Biochemist: A tyrosine on a helical stretch of the target, an EexN family lipoprotein from Enterobacterales, faces our nanobody's CDR1 and CDR2 loops.

The target sequence is MKKTIIISLAVFCGLLAGCDDKIHDVSYYKEHHEEAQKVSDKCKAGEITNDNCKNANEALYDLKRKEIMSQMLGRSNK

The starting nanobody is QVQLVESGGGMVQPGGSLRLSCAASGFNFGDTIMSWVRRAPGKGPEWVSDINPDSGFGYYADSVKGRFTISRDNAKNTLYLQMNSLKPEDTALYYCVKVDEYGGTFTFSWGQGTQVTVSS

Predicted structure:
């Protein structure tokens, strides 16, 4: 009973896009790294196509860029 | 074979402009993070700019923000750095850098560099 209800709700939310309708900005995703990665993965799979895709991907790039700079320049952070 | 060939450097007076180019070959340029790094005489490397390969959005060190513009032409496999309002402190050897990622570790391929000299 509960299992069937949960599955139905998840499918409807995905299909209606209501659960994923809120557009978070880049600043939000910079502070919610795991969520940004999940959104990016869904965008690559074609499951999300709204502005969350560009915003999450930009936040992920900014985080990666900072790590690249650290490694490229031999910073003490190891 | 990865090849990165910088050009467009030279001598210029303060306030002048230069456009650097980096001709890239031997890899998928359009999907690759590319960066400009400079090394001033007697100093360590300084990051100048990079460009997000997906969005095309450029990022800049504070010392060059508003004066330098990074861009790329994926059809020509070429990275650019437009440098305006040049100052003596911009004098350096400018490198085009290709960034590779392997499981959270990055490796870097450097070009030969192109010299920019800003002097009266």
């Amino acid at each position: 009973m509960k299992k069937t209800i949960i599955i139905s709700l998840a499918v409807f939310c995905g299909l209606l896009a209501g659960c994923d309708d809120k557009i978070h900005d880049v600043s939000y995703y910079k502070e919610h790294h795991e969520e940004a990665q999940k959104v990016s993965d869904k965008c690559k799979a074609g499951e999300i196509t709204n502005d969350n895709c560009k915003n999450a991907n930009e936040a992920l790039y900014d985080l990666k860029r900072k790590e690249i700079m650290s490694q490229m320049l031999g910073r003490s952070n190891k | 074979q990865v090849q990165l060939v910088e050009s467009g450097g030279g001598m210029v007076q303060p306030g002048g402009s230069l456009r650097l180019s980096c001709a890239a070959s031997g890899f998928n340029f359009g999907d690759t993070i590319m960066s400009w790094v400079r090394r001033a005489p007697g100093k360590g490397p300084e990051w100048v700019s990079d460009i997000n390969p997906d969005s095309g959005f450029g990022y800049y060190a504070d010392s060059v923000k508003g004066r330098f513009t990074i861009s790329r032409d994926n059809a020509k496999n070429t990275l650019y750095l437009q440098m305006n309002s040049l100052k003596p402190e911009d004098t350096a050897l400018y490198y085009c850098v290709k960034v590779d990622e392997y499981g959270g570790t990055f490796t870097f391929s450097w070009g030969q560099g192109t010299q920019v000299t800003v002097s009266s």

How do they meet?

Structural biologist: Structures and outcomes here are all computed, so each ranking comes from a prediction rather than an assay. Numbering each chain sequentially, without an antibody scheme, that tyrosine is Y61. Binder N52, S55 and Y59 hydrogen-bond to nearby target E58, while CDR3 and the framework cover target I68, M69, M72 and L73.

Biochemist: With that as the baseline, what do the binder replacements Y59A and F108T do?

Structural biologist: The candidate ranks lower. Binder Y59 bonds to target E58 and lies against Y61 and R65, while binder F108 covers target I68, Q71 and M72. Small side chains probably cannot fill in for those rings, but no reliable pose emerges to show it.

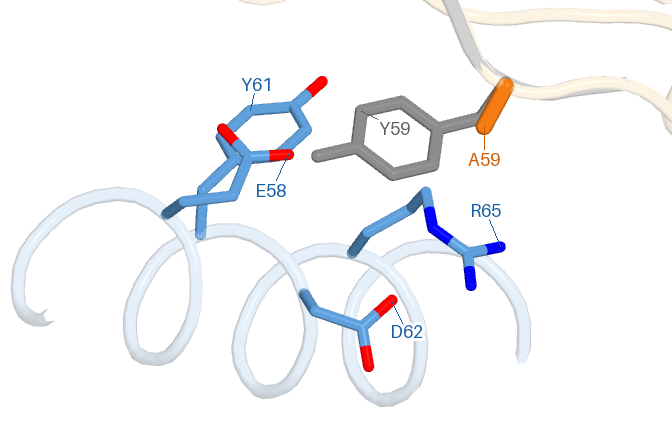
Y59A laid onto the earlier pose, with the old side chain gray, the new one orange, and target E58, Y61, D62 and R65 blue. Each close-up shows one of several predicted models, with close polar atoms joined by dashes; a bond that most other predictions lack is treated as absent in the text.

Biochemist: What about G56N with V99T?

Structural biologist: The calculation disfavors it. Binder G56 has no stable contact, and V99 rests on target I68. The candidate's placement is too uncertain to explain the drop.

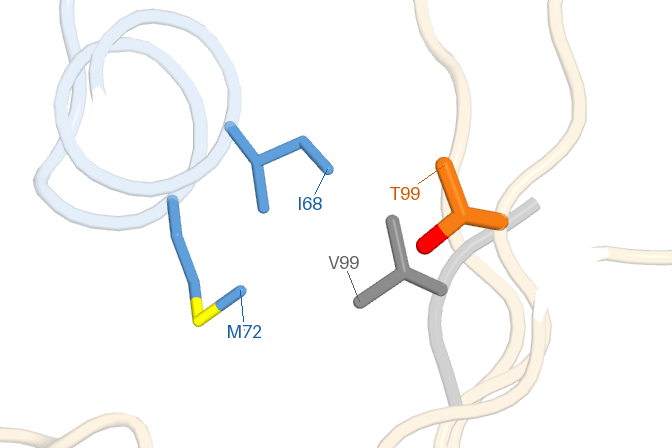
V99T beside target I68 and M72.

Biochemist: And S35R, F57P and F108Y together?

Structural biologist: They rank lower. In the baseline, binder S35 and F57 only graze the target, whereas F108 sits on its hydrophobic patch. Without a dependable new pose, the cause stays open.

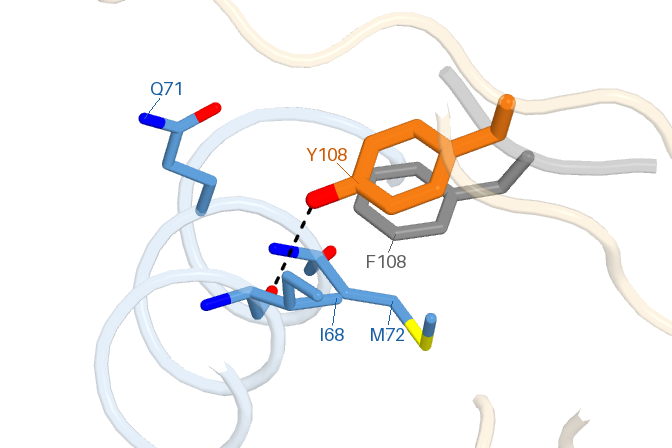
F108Y with target I68, Q71 and M72.

Biochemist: How does I33F with F57K fare?

Structural biologist: It ranks higher and becomes the baseline. Binder F33 keeps target Y61 but trades I68 for R65, and K57 lacks the old ring's faint touch on target E58. The pose shifts, bringing binder S35 onto target M72 and binder V37 onto target L73, though binder D50 loses its bond to target Y61. Neither replacement can be credited alone.

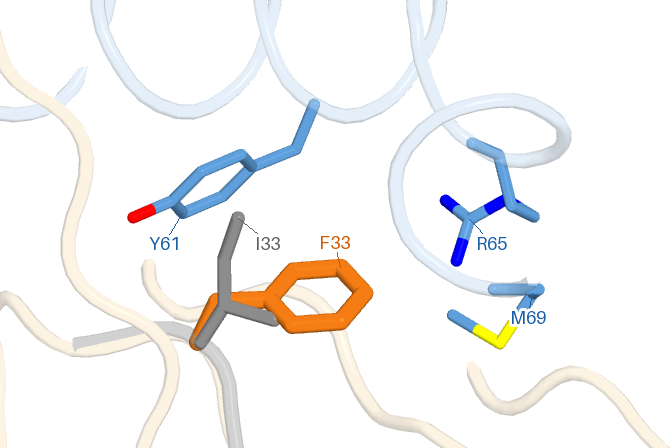
I33F near target Y61, R65 and M69, with the old binder laid onto the new pose.

Biochemist: From there, what about F33Y and F108Y?

Structural biologist: That pair is disfavored. Binder Y108 gains a hydrogen bond to the backbone of target I68, but binder Y33 gives up target R65, and binder P53, S55 and V99 lose contacts. The new bond apparently does not repay those losses.

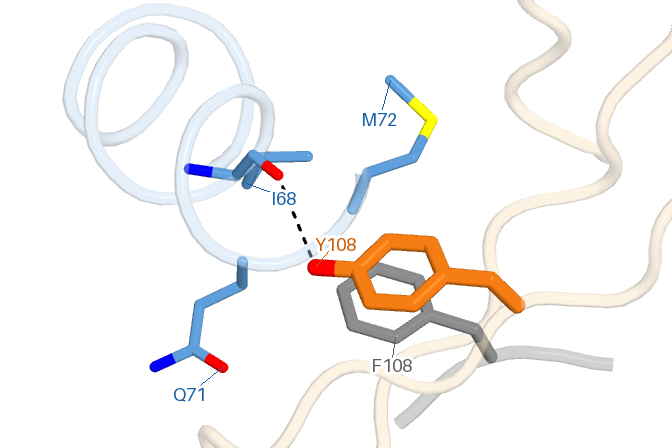
F108Y among target I68, Q71 and M72.

Biochemist: And F33I with I51E?

Structural biologist: This candidate is favored, and both replacements carry forward. The pose shifts again, with binder I33 back on target I68 and binder D50 bonding to target Y61. Binder position 51, previously out of contact, also bonds to that tyrosine, but through its backbone, so glutamate itself may not matter.

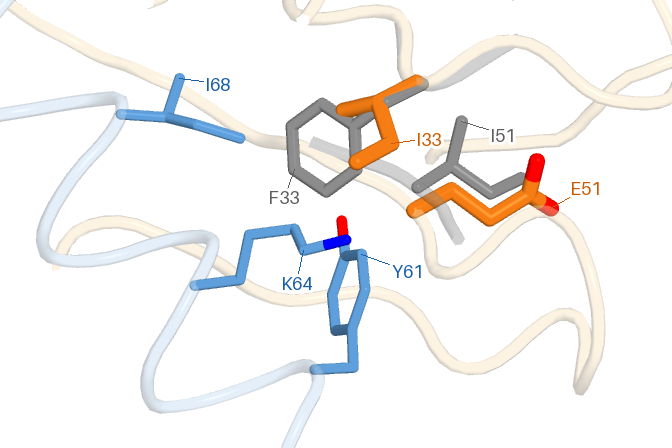
F33I and I51E near target Y61, K64 and I68, with the old binder laid onto the new pose.

Biochemist: What happens with E51R, V97L and V99I?

Structural biologist: The candidate ranks far lower. The three positions keep their respective target partners, Y61, M72 and I68, yet binder S55 and K57 lose target E58. Added bulk or reversed charge might disturb CDR2, though the local contacts do not explain so large a fall.

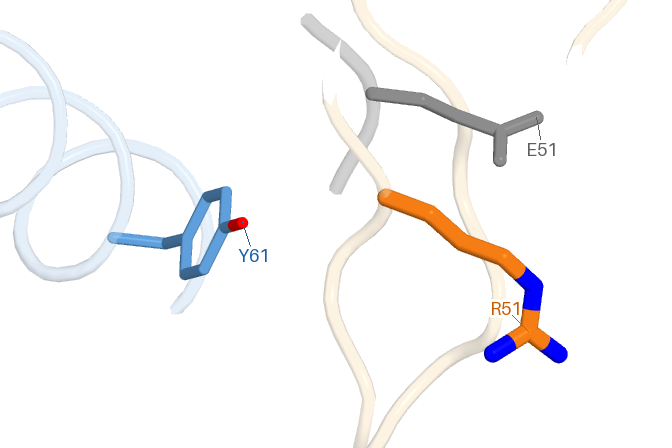
E51R beside target Y61.

Biochemist: How about D31K, E51I and V99T?

Structural biologist: The calculation favors them, making this the baseline. Binder position 31 stays off the target, I51 retains the backbone bond to target Y61, and T99, similar in shape to valine, still rests on target I68. Binder P53 gains contact with target Y61, but no single cause stands out.

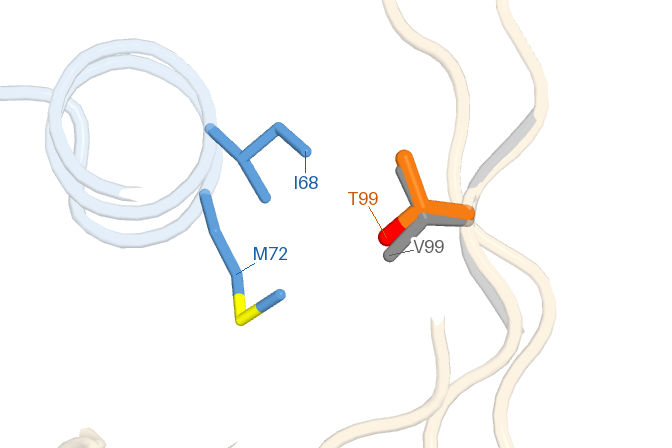
V99T next to target I68 and M72.

Biochemist: What do I51W and Y59E give?

Structural biologist: A much lower rank. Binder W51 merely brushes target Y61. Where binder Y59 reaches target E58, Y61, D62 and R65, glutamate keeps only R65, and binder N52 and S55 lose their bonds to target E58. A negative charge plausibly suits this acidic neighborhood poorly.

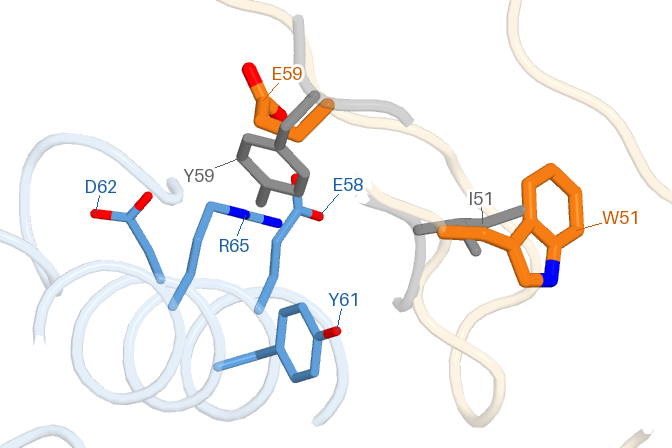
Y59E and I51W with target E58, Y61, D62 and R65.

Biochemist: And Y59F, E101R and G104K?

Structural biologist: They are strongly disfavored. Binder F59 lacks the hydroxyl that bonds to target E58, and the bonds from binder N52 and S55 go too, although K57 gains a salt bridge there. E101R turns a salt bridge with target K64 into a likely repulsion. Binder position 104 loses its marginal touch on target Q71.

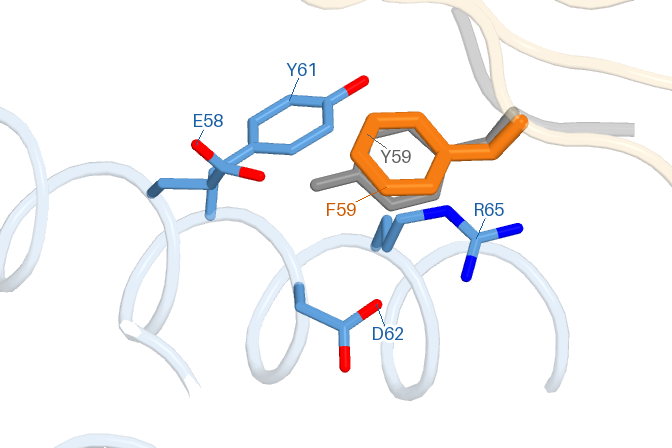
Y59F with target E58, Y61, D62 and R65.

Biochemist: Where does S55T with Y59T land?

Structural biologist: Far below the baseline. Neither threonine keeps the hydrogen bond to target E58, and binder N52 loses its own. Binder T59 bonds to target R65 and binder K57 pairs with target E58, but these seem poor substitutes.

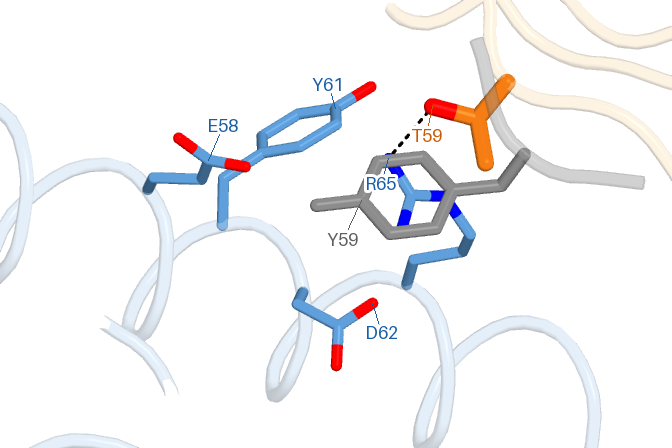
Y59T with target E58, Y61, D62 and R65.

Biochemist: What about S35Y with F106T?

Structural biologist: It ranks lower. Binder Y35 reaches further than serine, meeting target R65, I68 and M72. However, binder F106 spans target K64, E67, I68 and Q71, and threonine only skims Q71. Losing that broad ring may outweigh the gain.

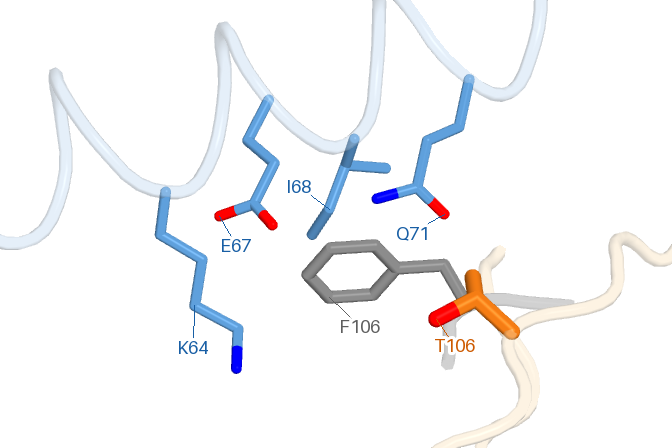
F106T with target K64, E67, I68 and Q71.

Biochemist: How do N52Y and Y59W compare?

Structural biologist: The calculation heavily disfavors them. Both new rings lean on target Y61, but neither keeps the hydrogen bond to target E58. Aromatic bulk apparently cannot replace well-placed donors.

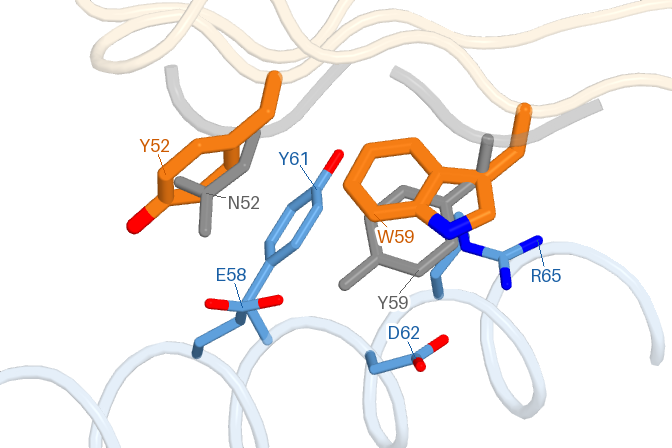
Y59W and N52Y with target E58, Y61, D62 and R65.

Biochemist: And N52Y with K57Q?

Structural biologist: That also ranks far lower. Binder N52 and K57 both touch target E58 in the baseline, so disruption there is plausible, but the candidate cannot be placed reliably.

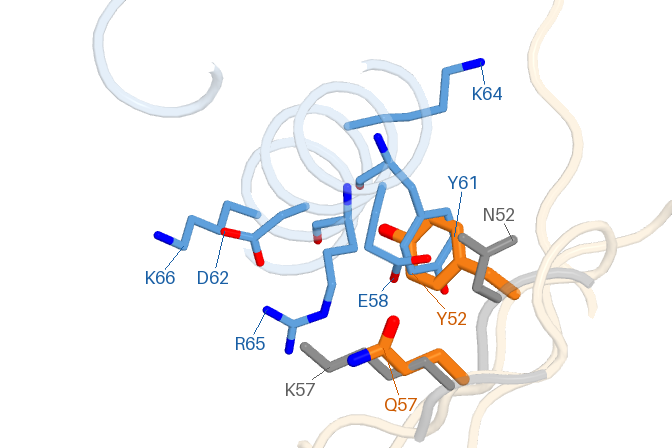
N52Y and K57Q laid onto the earlier pose, near target E58, Y61, D62 and R65.

Biochemist: What of N52D with K57I?

Structural biologist: It is disfavored. Binder I57 still lies against target E58, and binder D52 against target Y61, but binder positions 52, 55 and 59 all stop bonding to target E58. Aspartate lacks asparagine's amide donor and probably repels the glutamate.

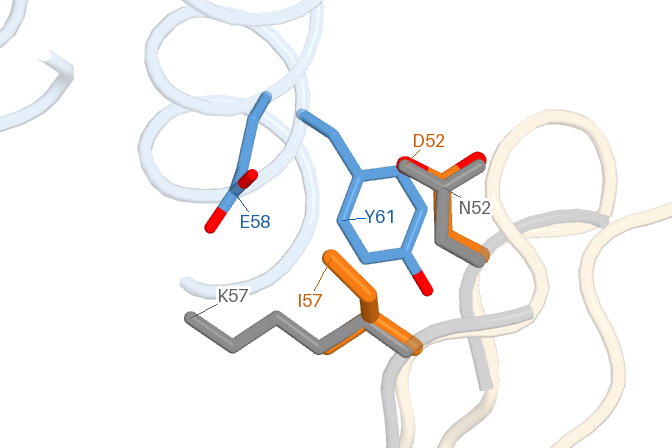
N52D and K57I beside target E58 and Y61.

Biochemist: And N52V, S55K and T105Y?

Structural biologist: They rank much lower. Binder V52 and K55 give up the hydrogen bonds to target E58, and binder I33 loses target Y61 and I68. A salt bridge from binder K57 to target E58 and a faint new touch of binder Y105 on target Q71 evidently do not compensate.

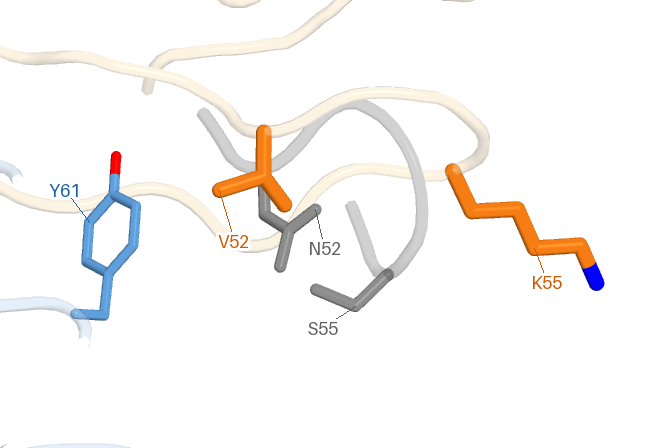
N52V and S55K near target Y61, with the old binder laid onto the new pose.

Biochemist: Which candidate ranks highest overall?

Structural biologist: The one differing from the start by D31K, F57K and V99T. It ranks far above the start, with a moderately confident predicted interface.

Its sequence is QVQLVESGGGMVQPGGSLRLSCAASGFNFGKTIMSWVRRAPGKGPEWVSDINPDSGKGYYADSVKGRFTISRDNAKNTLYLQMNSLKPEDTALYYCVKTDEYGGTFTFSWGQGTQVTVSS

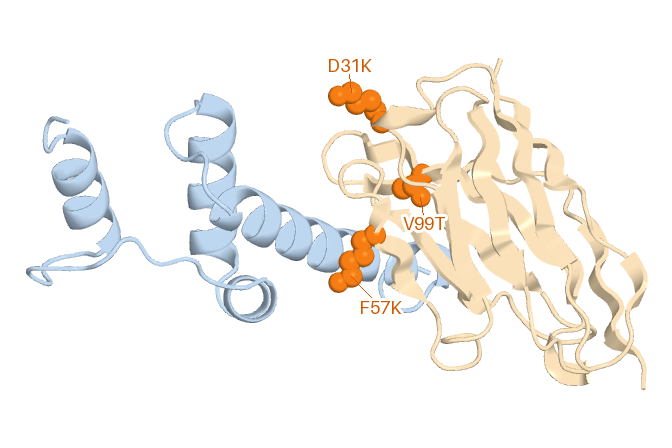
The final complex, with the target pale blue, the binder pale orange, and side chains that differ from the start as orange spheres.

Biochemist: So what does this target want from a binder?

Structural biologist: The predictions favor neutral hydrogen-bond donors around target E58, namely binder N52, S55 and Y59. Target Y61 is enclosed by binder I33, P53 and the Y59 ring, with bonds from D50 and the backbone at 51. Acidic binder D50 and E101 pair with target R65 and K64, respectively.

Across target I68 to L73, they favor aromatic cover from binder W47, F106, F108 and W110, alongside compact P45, V97 and T99. They disfavor candidates that shrink the rings at binder 59, 106 or 108, enlarge 97 and 99, make 101 positive, or disturb the donors around target E58. Because the replacements come in groups, each single-position preference remains an inference.